# Fitting a nanobody to a Thermofilum MoaD/ThiS family protein

How can one binder satisfy a surface that mixes greasy side chains, charges and exposed backbone? The target, a MoaD/ThiS family protein from Thermofilum, presents all three across its strands and loops. Our binder is a nanobody, numbered sequentially rather than by an antibody scheme. Every structure and outcome here comes from computation, not measurement.

Target sequence: MSVKVVYYGYLSDLAGTRENVVSVRDGASVRVRELIAERVIKLGESSLIILVNDTPSTLEALVKAGDTVKVLPHVGGG

Starting nanobody: QVQLVESGGGLVQAGGSLRLSCAASGYTDSVDLYGWFRQAPGKEREGVAAMLTSSGRALYADSVKGRFTISRDKGKNTVYLQMDSLKPEDTATYYCAAMDLDSDDRDWSQWGQGTQVTVSS

Initially, the binder's CDR3 lies against target Y8, L72, K70 and the region around R18, while CDR2 meets target I49, L51 and P56. Each round mutates the incumbent, the best design so far, and is judged against it.

## Round 1: D102F

If D102F were made, binding would probably be severely compromised. Binder D102, in CDR3, forms a salt bridge with target K70, and the variant has no reliable docked structure. Phenylalanine removes the charge and adds bulk, either of which could be responsible.

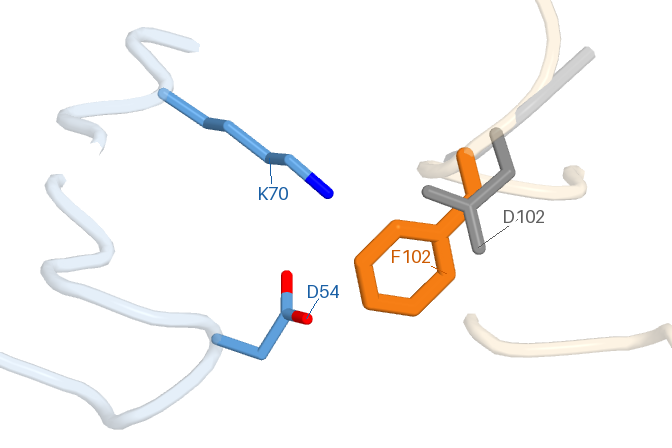
D102F laid onto the earlier pose near target D54 and K70, with the old side chain gray, the new one orange and target residues blue. The close-ups each come from a single predicted structure, whose polar contacts are dashed; the text counts only contacts that most of the models share.

## Round 2: R57K

Predicted binding after R57K is better than the incumbent's. Both side chains rest against target P56 from CDR2. Lysine keeps the positive charge with a smaller tip, but the unchanged contact does not explain the gain. K57 is carried forward.

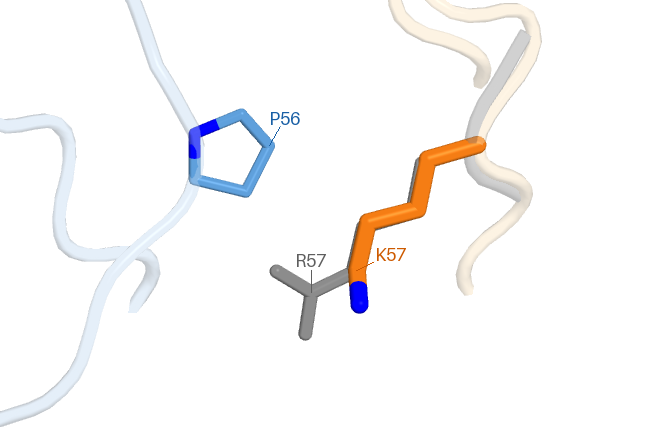
R57K beside target P56.

## Round 3: S54N and D104I

Predicted affinity increases following S54N and D104I. In CDR2, serine only grazes target D54, whereas the longer asparagine hydrogen-bonds to its backbone. In CDR3, position 104 keeps its backbone hydrogen bond to target R18, an interaction that needs no particular side chain. Both mutations are kept, though neither can be credited alone.

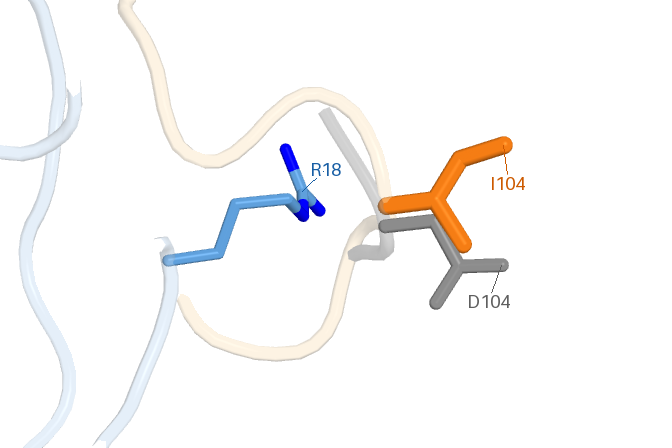
D104I beside target R18.

## Round 4: M99F

Modelled binding with M99F worsens sharply. Binder M99, in CDR3, nestles against target Y8 and L72; with phenylalanine, no convincing complex emerges. A flexible chain may fit here where a rigid ring cannot.

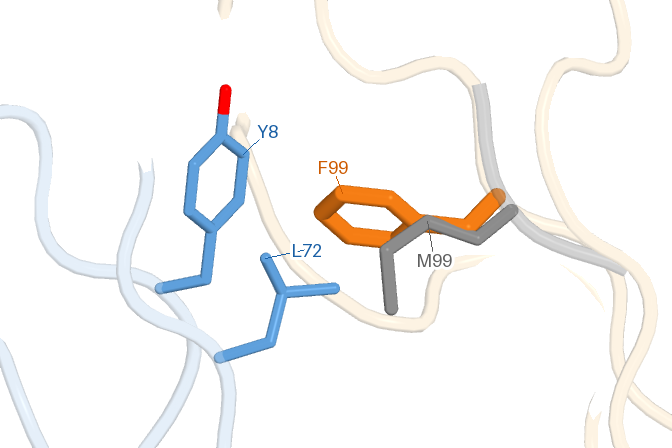
M99F with target Y8 and L72.

## Round 5: L101Y

What L101Y does, basically, is greatly reduce predicted binding. Binder L101, in CDR3, contacts target Y8, L51 and L72 and hydrogen-bonds to Y8 through its own backbone. The variant cannot be placed with confidence, suggesting that this hydrophobic spot demands a particular shape.

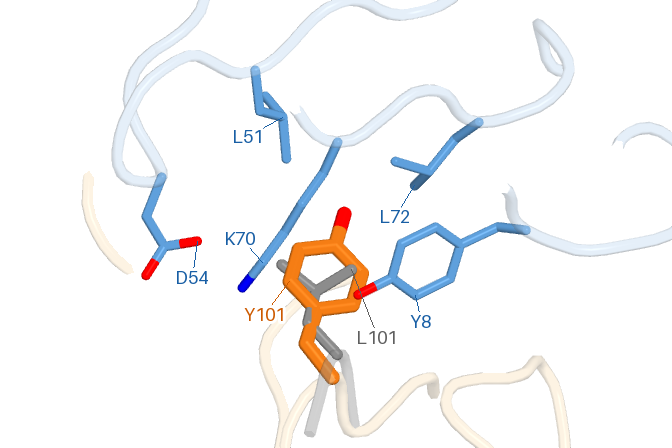
L101Y laid onto the earlier pose among target Y8, L51, D54, K70 and L72.

## Round 6: L59F

If L59F were made, binding would probably be much improved. Leucine at this CDR2 position touches target I49; phenylalanine keeps that contact and reaches target H74 too. The broader ring plausibly covers surface that leucine leaves exposed. F59 joins the incumbent.

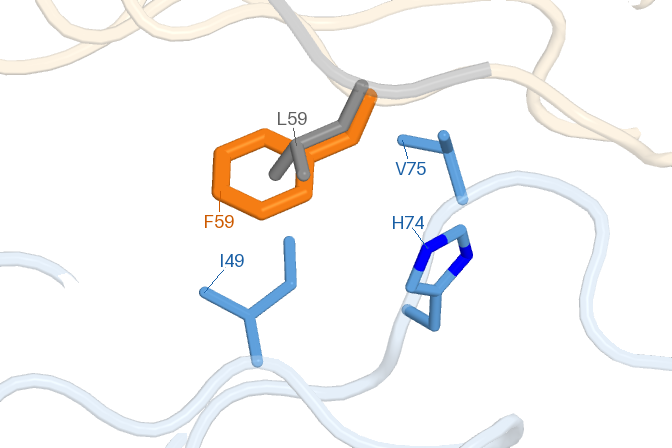
L59F with target I49, H74 and V75.

## Round 7: L101I

Predicted binding after L101I is far worse than the incumbent's. Isoleucine preserves the backbone hydrogen bond and packing with target Y8, but loses the contacts that leucine now makes with target K70 and L72. These residues are isomers, so the position of the branch apparently matters as well as hydrophobicity.

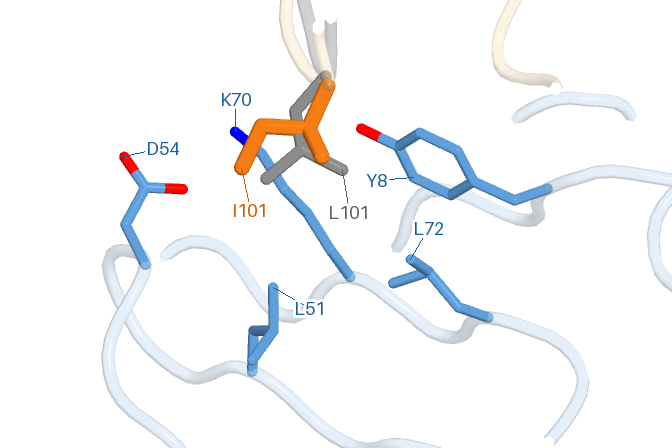
L101I among target Y8, L51, D54, K70 and L72.

## Round 8: R106I

Computed affinity decreases steeply following R106I, and no dependable binding geometry remains. Binder R106, in CDR3, lies against target V6 and Y8, pairs backbone to backbone with G9, hydrogen-bonds to the R18 backbone and forms a salt bridge with E19. Those interactions seem to outweigh the nearby positive charge of target R18. Isoleucine has neither arginine's reach nor its polar tip.

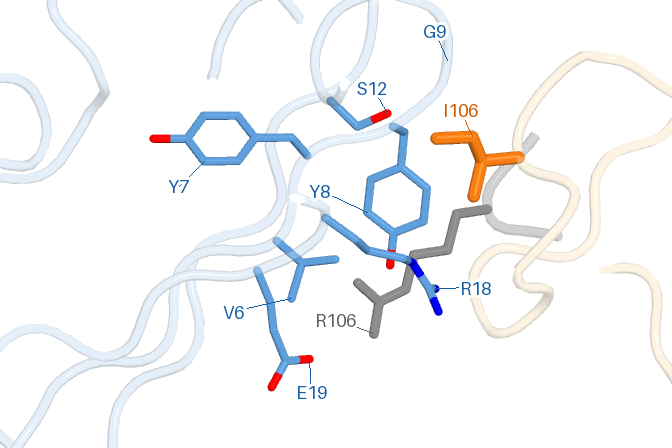
R106I with target V6, Y7, Y8, G9, S12, R18 and E19.

## Round 9: L101Y

Predicted binding with L101Y, now alongside F59, worsens drastically. Leucine's contacts with target Y8, K70 and L72 give way to an uncertain placement of the binder. The improvement in CDR2 evidently does not compensate.

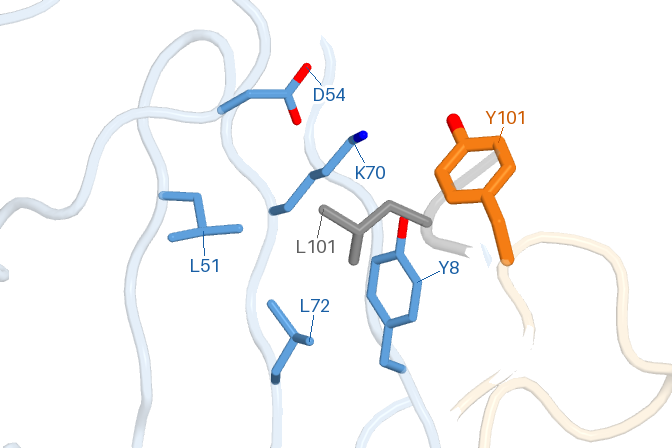
L101Y among target Y8, L51, D54, K70 and L72.

## Round 10: D107Q

What D107Q does is reduce expected binding. Binder D107, in CDR3, merely brushes target Y8 and G9, and glutamine makes no consistent contact. Such marginal contacts explain little; the aspartate may instead help shape its own loop.

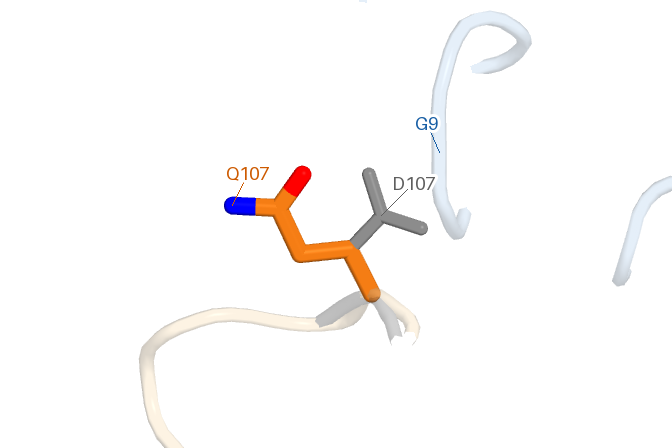
D107Q near target G9.

## Round 11: L52M

If L52M were made, binding would probably be essentially untouched. Either side chain at this CDR2 position meets target L51 and P56, so this patch seems to accept both hydrophobic shapes. Binder L101 also picks up target L51, without a clear benefit. The incumbent keeps L52.

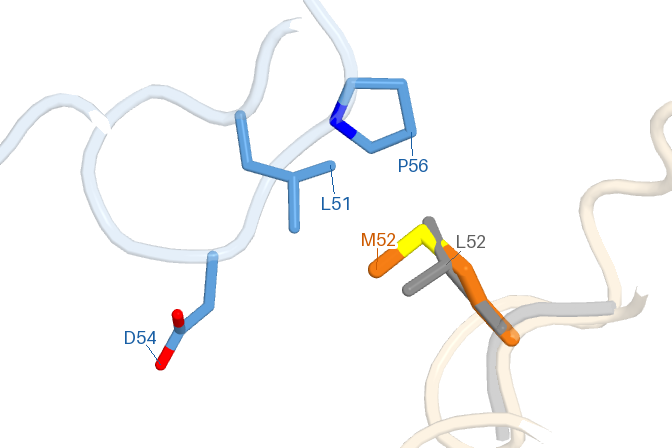
L52M with target L51, D54 and P56.

## Round 12: A50Y

Predicted binding after A50Y is on par with the incumbent's. Alanine, in CDR2, scarcely reaches target V75, whereas tyrosine lies against both I49 and V75. Meanwhile binder M99 loses target L72, so gain and loss may cancel. A50 stays.

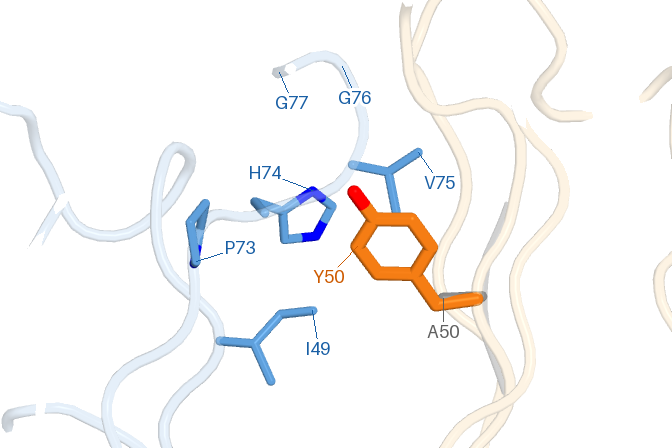
A50Y with target I49, P73, H74, V75, G76 and G77.

## Round 13: N54G and F59P

Modelled affinity falls sharply following N54G and F59P, and the binder has no trustworthy placement. Glycine removes the side chain that bonds to the target D54 backbone. Proline removes the ring against target I49 and H74 and constrains the binder's backbone. Their effects cannot be separated here.

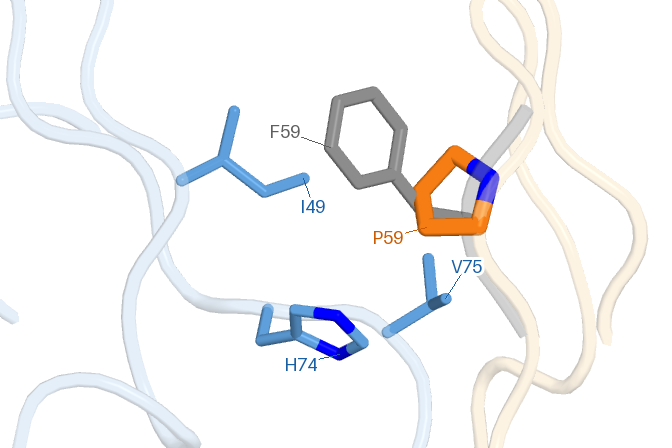
F59P laid onto the earlier pose near target I49, H74 and V75.

## Round 14: F59Y

Predicted binding with F59Y holds. Tyrosine retains the contacts with target I49 and H74, suggesting that the ring does the work and the hydroxyl adds little. F59 remains.

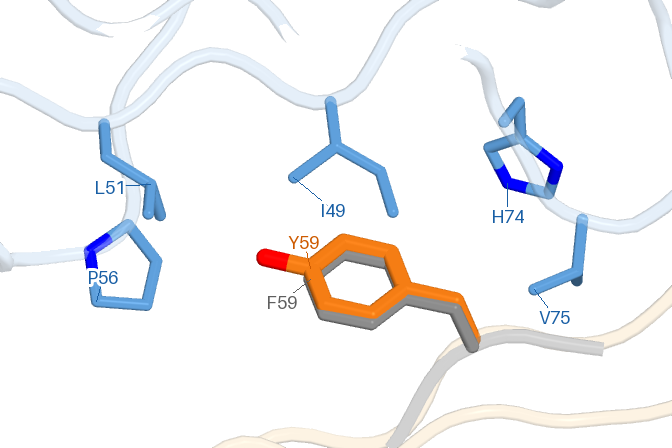
F59Y with target I49, L51, P56, H74 and V75.

## Round 15: D107L

What D107L does is cut expected binding substantially. Aspartate skims target Y8 and G9, leucine only G9, and binder M99 loses target L72. That loss also occurs with A50Y, so it may not be the whole explanation. As with glutamine, removing the carboxylate may unsettle CDR3.

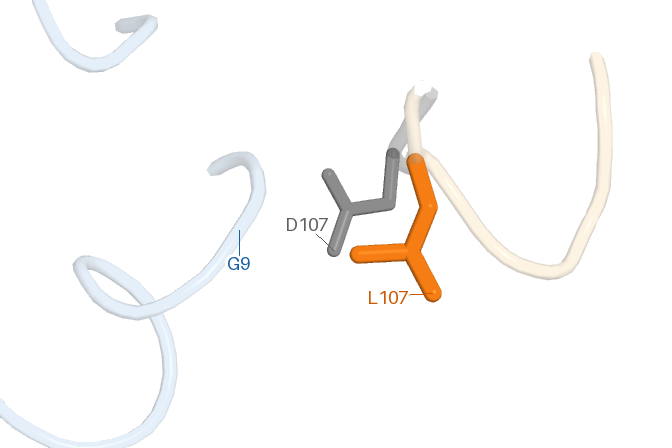
D107L near target G9.

## Round 16: N54R

If N54R were made, binding would probably be about the same. Arginine gives up the hydrogen bond to the target D54 backbone and forms no salt bridge in its place, while binder L101 gains target L51. The hydrogen bond thus appears dispensable, although the incumbent keeps N54.

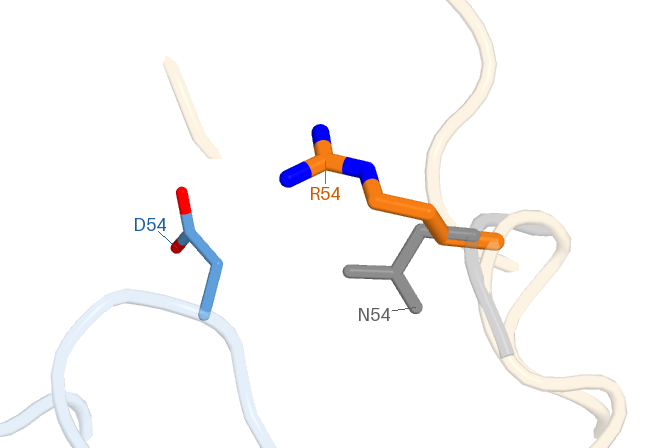
N54R beside target D54.

## Round 17: F59N and D107Y

Predicted binding after F59N and D107Y is far worse than the incumbent's, with no credible docked arrangement. A small amide replaces the ring against target I49 and H74, and a bulky ring replaces the aspartate near target Y8 and G9. Earlier rounds make both suspect, but neither is tested alone.

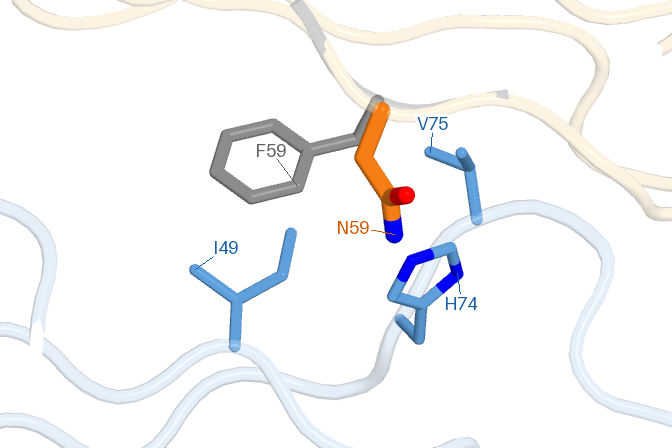
F59N laid onto the earlier pose near target I49, H74 and V75.

## What this target wants

The best design is the one from round 6, carrying S54N, R57K, L59F and D104I. Its modelled interface is confident, and its predicted binding far exceeds the starting design's.

Final nanobody: QVQLVESGGGLVQAGGSLRLSCAASGYTDSVDLYGWFRQAPGKEREGVAAMLTNSGKAFYADSVKGRFTISRDKGKNTVYLQMDSLKPEDTATYYCAAMDLDSIDRDWSQWGQGTQVTVSS

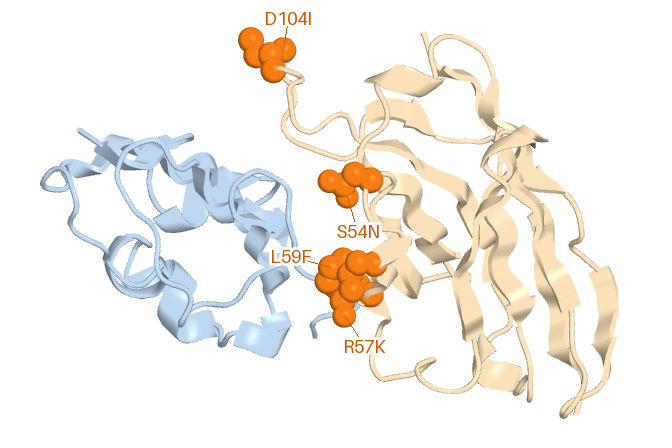
The whole final complex, target pale blue and binder pale orange, with side chains that differ from the start as orange spheres.

In the binder's CDR3, the predictions favor flexible M99 and specifically leucine at 101 against target Y8 and L72. They also favor D102 opposite target K70, R106 reaching target E19 and the R18 backbone, and D107 despite its minimal contact. Isoleucine at 104 is compatible with the backbone bond to target R18.

In CDR2, they favor an aromatic ring at 59 against target I49 and H74, and lysine over arginine at 57 beside target P56. Position 52 accepts leucine or methionine, and 54 accepts asparagine or arginine.

The predictions argue against aromatic rings at binder 99, 101 and 102, against isoleucine at 101, and against neutral replacements for the charges at 102, 106 and 107.